The starting design was a 75-residue helical minibinder set against a TetR family transcriptional regulator from Ktedonobacterales.

Target: MNPKDQRVDAQHNRAAILAAAHDLLSTHKTVSLNAIAKKAGVANGTLYRHFSTREELILELYCHDVQRHADTVDQLLQEMEPLAALRVWIEQLAVYARMKHGLGEALTKAAESNVVQRTYQPVIQALSCLLKKAEDAGQIRSNIIPDDVLLVAGALWRVPQDQAGIKQAERLLDLILRGLR

Starting binder: SKSKEEILAEKKAFLEEVAEEMRRLVEEHHAKHGYSEEAEEVAEVLIKAGEENVDKWPFSLFPWALFILYNYLHQ

Predicted complex (target, then binder):
Amino acid sequence: MNPKDQRVDAQHNRAAILAAAHDLLSTHKTVSLNAIAKKAGVANGTLYRHFSTREELILELYCHDVQRHADTVDQLLQEMEPLAALRVWIEQLAVYARMKHGLGEALTKAAESNVVQRTYQPVIQALSCLLKKAEDAGQIRSNIIPDDVLLVAGALWRVPQDQAGIKQAERLLDLILRGLR
Amino acid sequence: SKSKEEILAEKKAFLEEVAEEMRRLVEEHHAKHGYSEEAEEVAEVLIKAGEENVDKWPFSLFPWALFILYNYLHQ
Repeated sequence: MNPKDQRVDAQHNRAAILAAAHDLLSTHKTVSLNAIAKKAGVANGTLYRHFSTREELILELYCHDVQRHADTVDQLLQEMEPLAALRVWIEQLAVYARMKHGLGEALTKAAESNVVQRTYQPVIQALSCLLKKAEDAGQIRSNIIPDDVLLVAGALWRVPQDQAGIKQAERLLDLILRGLR
Repeated sequence: SKSKEEILAEKKAFLEEVAEEMRRLVEEHHAKHGYSEEAEEVAEVLIKAGEENVDKWPFSLFPWALFILYNYLHQ
């Protein structure tokens, strides 16, 4: 087996493990690494080569799920104008979606945790893409700095999780987007 | 234009505001769901990450850390 085939097989196994973990941890409070390996169709030893601990797997799954959201930019841009895509993308980013039992244990116990920077990178890259597309389409001003937009968007996840908070987040997002024009 | 020292001072002040908000979110969580040592630990890990990187992070990373806490609290 040549090195390229081994790398592709490892990438497929990693993706299968993360998909199985996503499914199991979305509905169960605790899930063993063995149960994840079984659902992924990989040997336990294969799973342990990718993830040394449960905490590392959950942290990697969280980072992977943030990357998946960042990647939705491409589909949104196929379906709508860039500024509308930006609005939908931020709304989806701001909406609480909890399927990761064990995130607290992962955040506190992982041997090396750079989760803030790791999850920030795909998000700022996706935001930059959306802003550039909107600029190229003439929908927003030139020279909008993506980091400034993300900073202001921080207000969106500080609203209450009730109906009033959802409406407040909508008003705040409307103000942000109008400010880009 | 602002000096490097002025920017760092602003980041430190902003981090303290974010840290205070994180602690407030944990207290709200406790009021609704009862005391959670894990919730306090998660908030402190994220605050410490900001403190250790205060000179290196762009301003938006501080509230991004708050977003991670928010995701944890609403799982």

The binder's third helix did most of the touching. Its W64 sat among target L93, V116, T119, Y120, V123 and W157, flanked by binder L61, F67 and I68. Helix 2 lay against target G104 and T108, while helix 1 reached target L151 and R158.

All structures were computed, and each outcome was inferred from a prediction model's score for the interface, not measured. The starting design served as the first running best.

## Mutant 1: P63->D

P63->D made the modelled interaction much weaker. This helix 3 proline had rested on target L151, with a backbone hydrogen bond to target W157. The mutant could not be placed reliably, perhaps because burying a carboxylate beside leucine costs it its water.

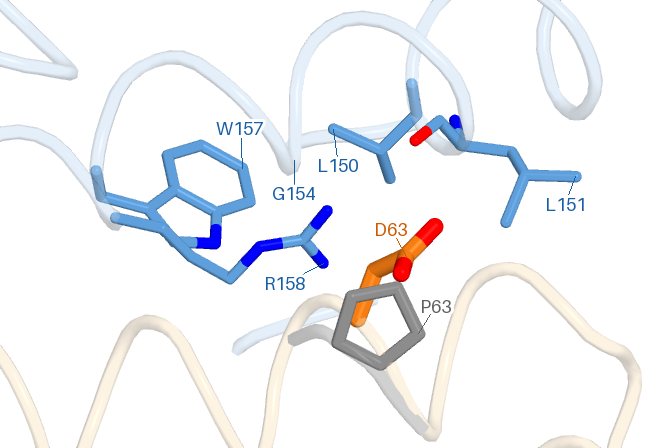
P63->D overlaid on the earlier pose near target L151 and W157, with the old side chain gray, the new one orange and target residues blue. The close-ups each come from a single predicted structure, whose polar contacts are dashed; the text goes by what most predictions agree on, which may be fewer bonds.

## Mutant 2: E38->D

E38->D left the score essentially unchanged and was not kept. Shortening this helix 2 side chain removed its steady contact with target G104. Elsewhere, binder K32 gained a hydrogen bond to the backbone of target Q161, possibly offsetting the loss.

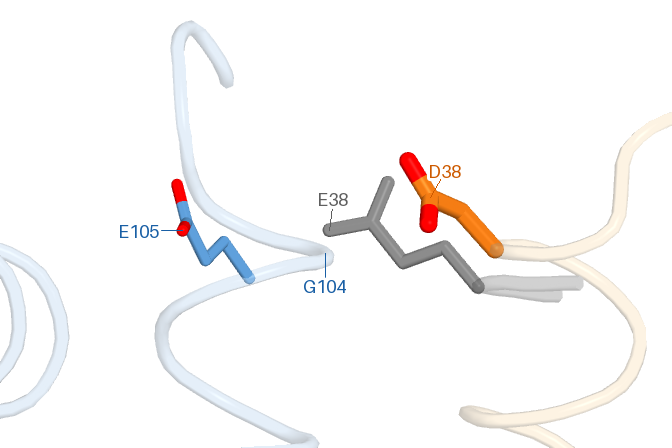
E38->D beside target G104 and E105.

## Mutant 3: W57->Y and S60->G

With W57->Y and S60->G, the design was far inferior by the score. Binder W57, in the loop before helix 3, had covered target V116 and Q117, while binder S60 had hydrogen-bonded to target D147. Both side chains shrank and no dependable arrangement emerged, but neither substitution could be blamed alone.

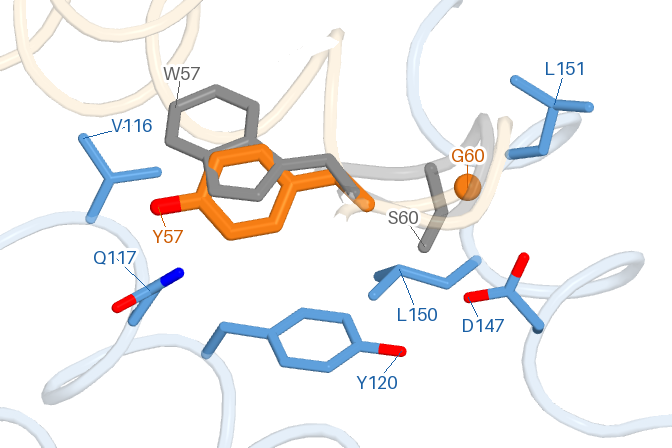
W57->Y and S60->G on the earlier pose, near target V116, Q117 and D147.

## Mutant 4: P58->E and A65->G

The modelled interface deteriorated with P58->E and A65->G. The loop proline had leaned on target Y120, whereas glutamate found no lasting partner. In helix 3, glycine only grazed target V116, where alanine's methyl group had fitted. Lost nonpolar contact or added flexibility at either position could have been responsible.

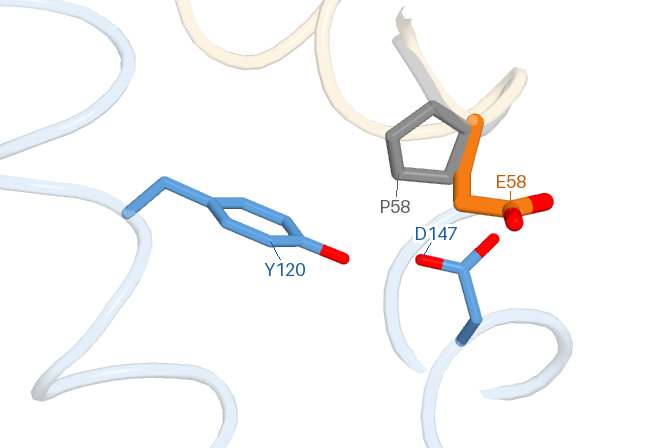
P58->E near target Y120 and D147.

## Mutant 5: E41->Q

E41->Q scored about level with the running best and was set aside. The neutral glutamine in helix 2 settled against target T108, which glutamate had only brushed. Closer contact thus brought no clear benefit.

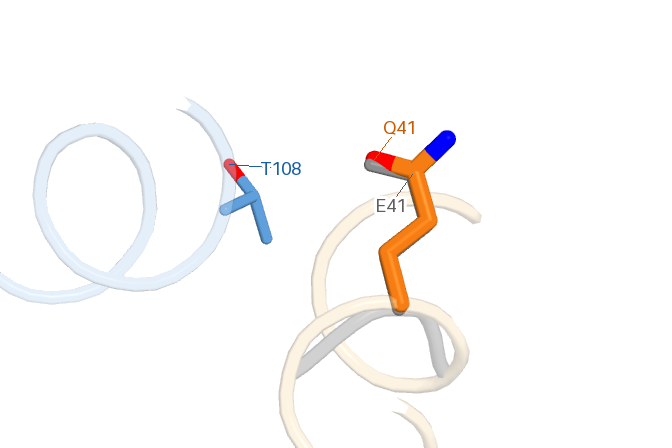
E41->Q next to target T108.

## Mutant 6: E41->I and Y72->P

The mutant carrying E41->I and Y72->P was expected to be a much weaker binder. Binder E41 had hardly met target T108, but binder Y72 had lain against target L103 and G104. Proline removed that ring and a backbone hydrogen-bond donor from helix 3, a plausible though unisolated reason why the docking became uncertain.

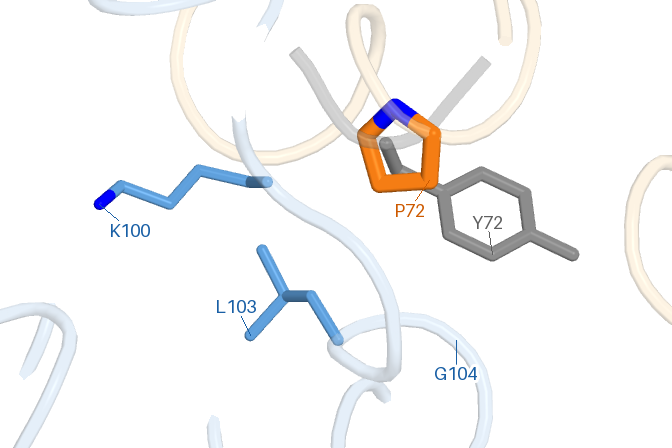
Y72->P near target K100, L103 and G104.

## Mutant 7: S60->D and P63->K

S60->D with P63->K sharply weakened the modelled interaction. The original residues had both touched target L151, and the serine had bonded to target D147. No reliable placement remained. Aspartate may have repelled that acidic partner, and lysine may have brought charge into a nonpolar patch.

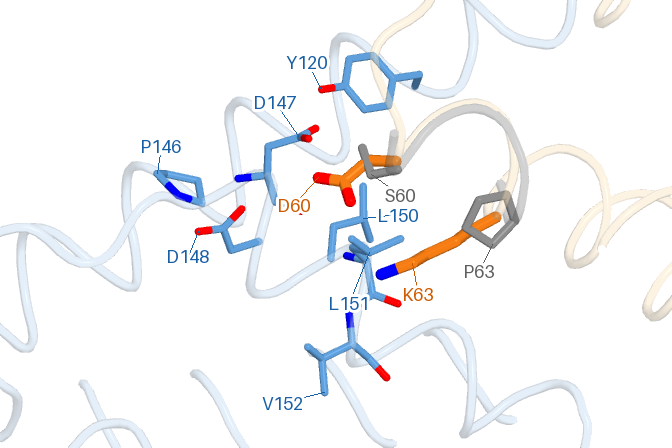
S60->D and P63->K on the earlier pose, near target D147, L150 and L151.

## Mutant 8: E38->T

E38->T proved far inferior by the score. Glutamate had touched target G104, and with threonine the binder's position became doubtful. That contact did not explain the result, since aspartate had given it up harmlessly. Threonine's branched side chain may have suited helix 2 poorly.

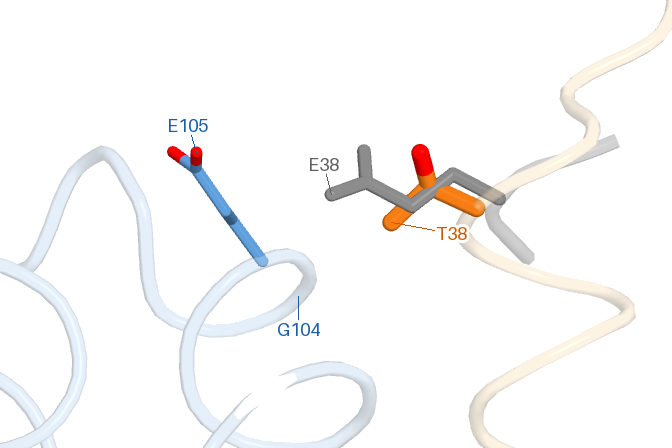
E38->T on the earlier pose, beside target G104 and E105.

## Mutant 9: Y70->R

After Y70->R, the modelled interface deteriorated severely. This helix 3 tyrosine had pressed against target W157 and hydrogen-bonded to target Q161 and the backbone of target V159. Arginine gave no convincing complex, suggesting that a flexible, charged donor could not replace the ring and its hydroxyl.

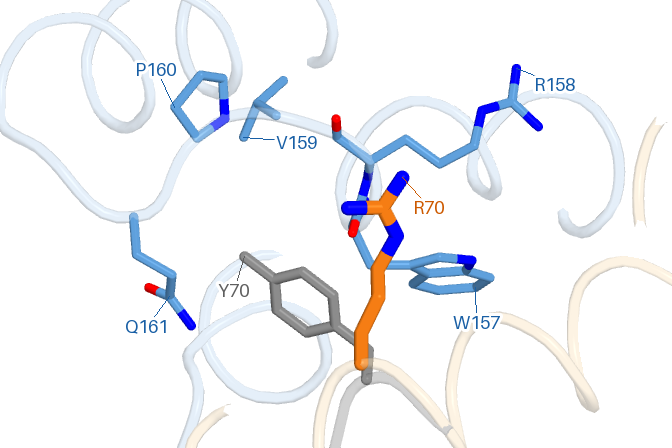
Y70->R on the earlier pose, near target W157, V159 and Q161.

## Mutant 10: W64->S

W64->S was expected to give a far weaker binder. Tryptophan had filled the largely hydrophobic hollow around target L93, Y120 and V123 while hydrogen-bonding to target T119. Serine was probably too small to fill it, and the model found no secure fit.

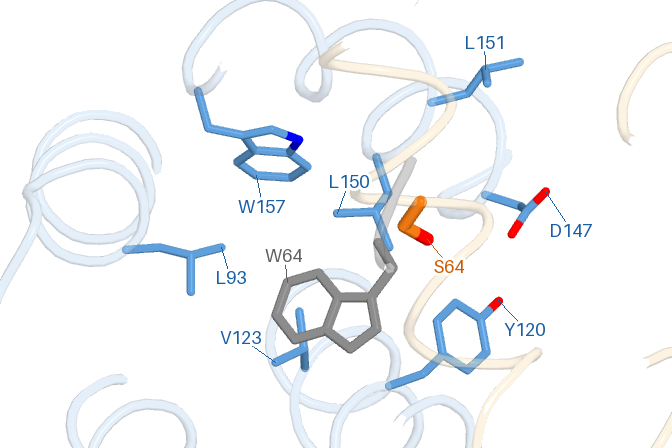
W64->S on the earlier pose, among target L93, Y120, V123 and W157.

## Mutant 11: F14->L

F14->L improved the modelled interface and became the running best. In helix 1, leucine only skimmed target L151, which phenylalanine had contacted fully, while binder S60 gained a backbone hydrogen bond to target D147. The smaller residue may have let the start of helix 3 seat more comfortably.

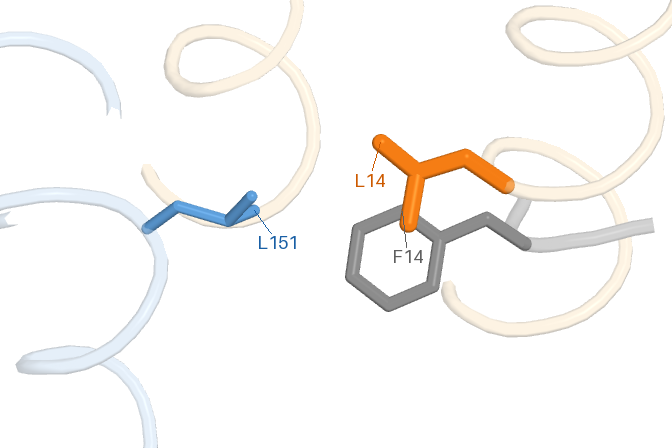
F14->L beside target L151.

## Mutant 12: L61->M and I68->Y

Adding L61->M and I68->Y to the new running best made the modelled interaction far weaker. Binder L61 had contacted target V116, Q117 and Y120, and binder I68 had fitted among target Y62, L107 and V116. The docking became unreliable, perhaps through crowding by tyrosine or methionine's greater flexibility.

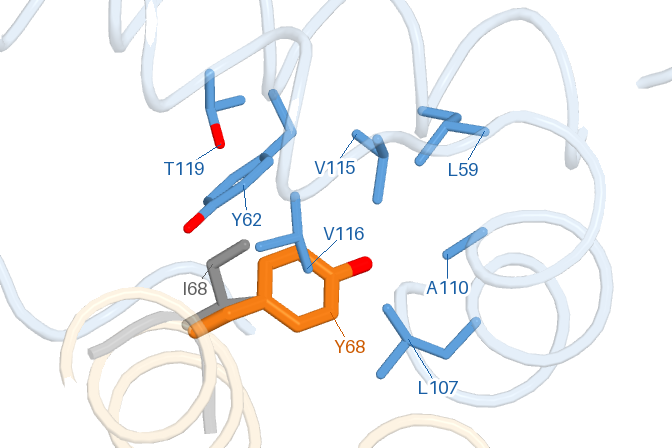
I68->Y among target Y62, L107 and V116.

## Mutant 13: P63->D

P63->D, now in the binder carrying L14, was again far inferior by the score. Proline had still rested on target L151, and aspartate once more left the placement unresolved. The repeat supported the inference that this spot disfavored charge.

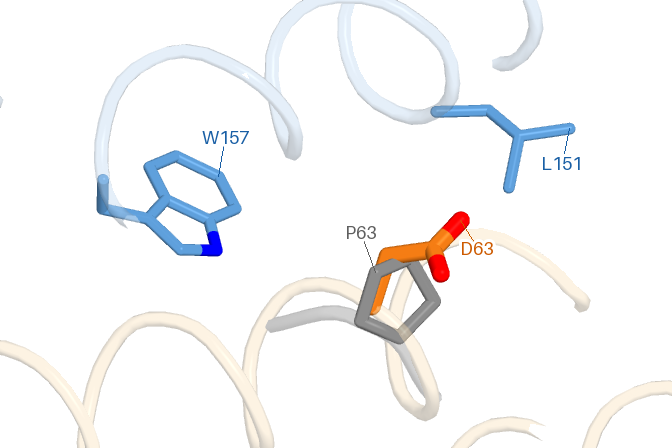
P63->D on the earlier pose, near target L151 and W157.

## Mutant 14: Y70->A and Y72->D

Together, Y70->A and Y72->D caused a steep deterioration of the modelled interface. The first tyrosine had engaged target W157 and Q161, and the second target L103 and G104. Stripping both rings from the end of helix 3 probably removed too much packing surface for a definite fit, though their shares were unknown.

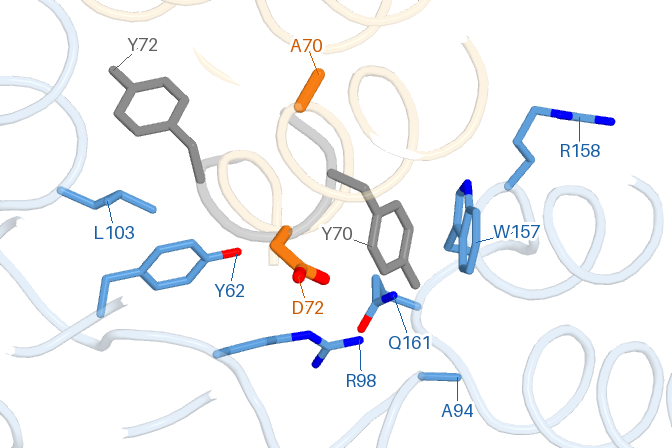
Y70->A and Y72->D on the earlier pose, near target L103, W157 and Q161.

## Mutant 15: E38->D

E38->D, repeated on the running best, weakened the modelled interaction. Contact with target G104 lapsed as before, but this time binder Q75 also left target K100 and no new hydrogen bond appeared. The substitution's cost apparently depended on the rest of the binder.

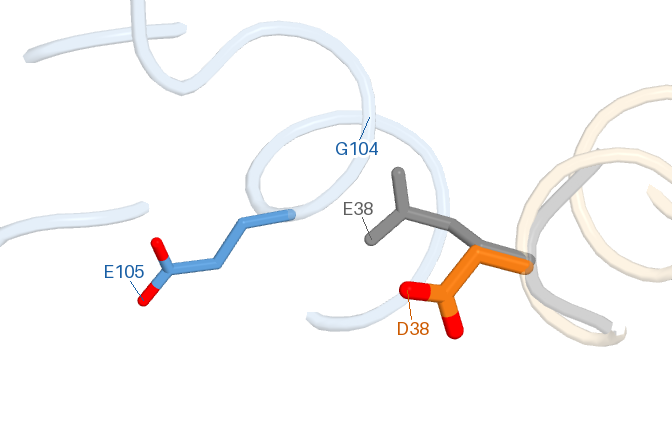
E38->D near target G104 and E105.

## Mutant 16: F67->I and I68->V

F67->I plus I68->V yielded what was expected to be a much weaker binder. Binder F67 had spanned target L93 and W157, and binder I68 had met target Y62, L107 and V116. Both replacements were hydrophobic but smaller, and the lack of a trustworthy complex suggested that size and shape mattered at one or both sites.

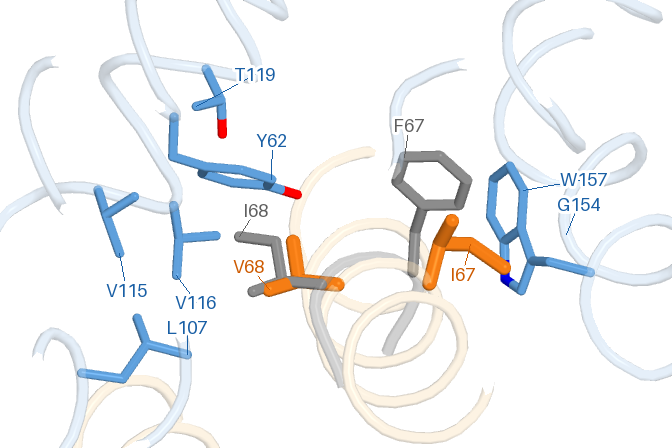
F67->I and I68->V on the earlier pose, near target Y62, V116 and W157.

## Mutant 17: F59->L and S60->G

The pair F59->L and S60->G was superior by the score and joined F14->L in the running best. At the start of helix 3, leucine touched target D147 and L151 as lightly as phenylalanine had. Glycine gave up serine's side-chain contacts but kept the backbone hydrogen bond to target D147.

Elsewhere, binder L14, K32 and L66 gained contacts with target L151, Q161 and R158, respectively. Binder I68 and Q75 parted from target L107 and K100, and binder Y70 lost its hydrogen bond to target Q161. The binder may have resettled favorably, but neither substitution could be credited alone. The result also cast suspicion on W57->Y in mutant 3, although the backgrounds differed.

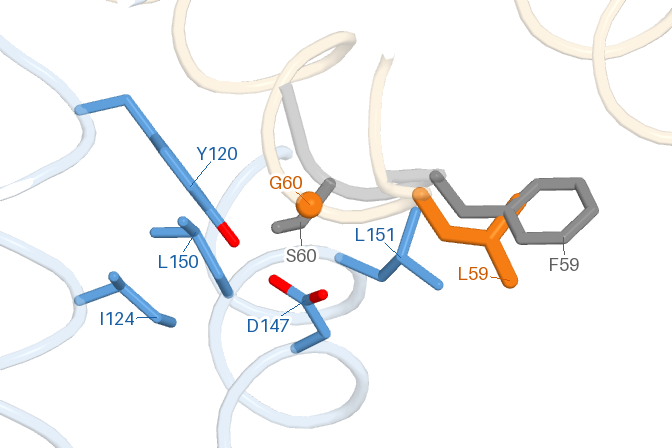
F59->L and S60->G near target Y120, D147 and L151.

## Mutant 18: P58->I and P63->N

With P58->I and P63->N, the modelled interaction became much weaker, so the running best stood. The prolines had lain against target Y120 and L151, respectively, and without them the binder had no assured position. Their rings may have both supplied compact packing and shaped the entry into helix 3.

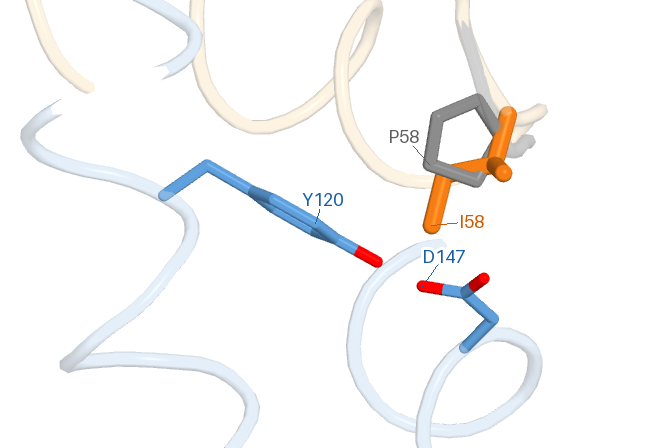
P58->I on the earlier pose, near target Y120 and D147.

## The resulting design

The overall best was mutant 17, which carried F14->L, F59->L and S60->G. It was far superior to the start by the score, and its interface was predicted with confidence.

Final binder: SKSKEEILAEKKALLEEVAEEMRRLVEEHHAKHGYSEEAEEVAEVLIKAGEENVDKWPLGLFPWALFILYNYLHQ

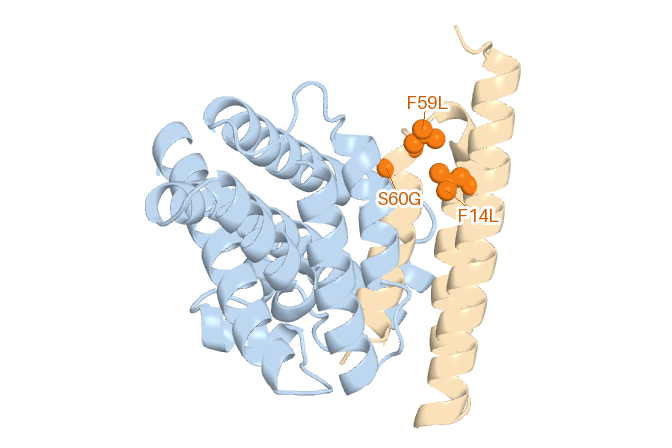
The whole final complex, with the target pale blue, the binder pale orange and side chains that differ from the start as orange spheres.

## What the target wanted

The predictions favored a binder anchored by helix 3, with tryptophan at position 64 in the hydrophobic hollow, proline at 63 against target L151, and tyrosine at 70 against target W157. Paired substitutions argued less directly for keeping binder W57, P58, L61, A65, F67, I68 and Y72 as a closely fitted, largely nonpolar face.

Near target D147 and L151, smaller binder residues were favored: leucine at 14, and leucine at 59 together with glycine at 60, whose backbone supplied the hydrogen bond. On helix 2, glutamate was the safest residue tried at 38, while 41 accepted glutamine. The predictions disfavored charge at binder position 63, threonine at 38, and designs that shrank or removed the aromatic side chains from position 64 onward in helix 3.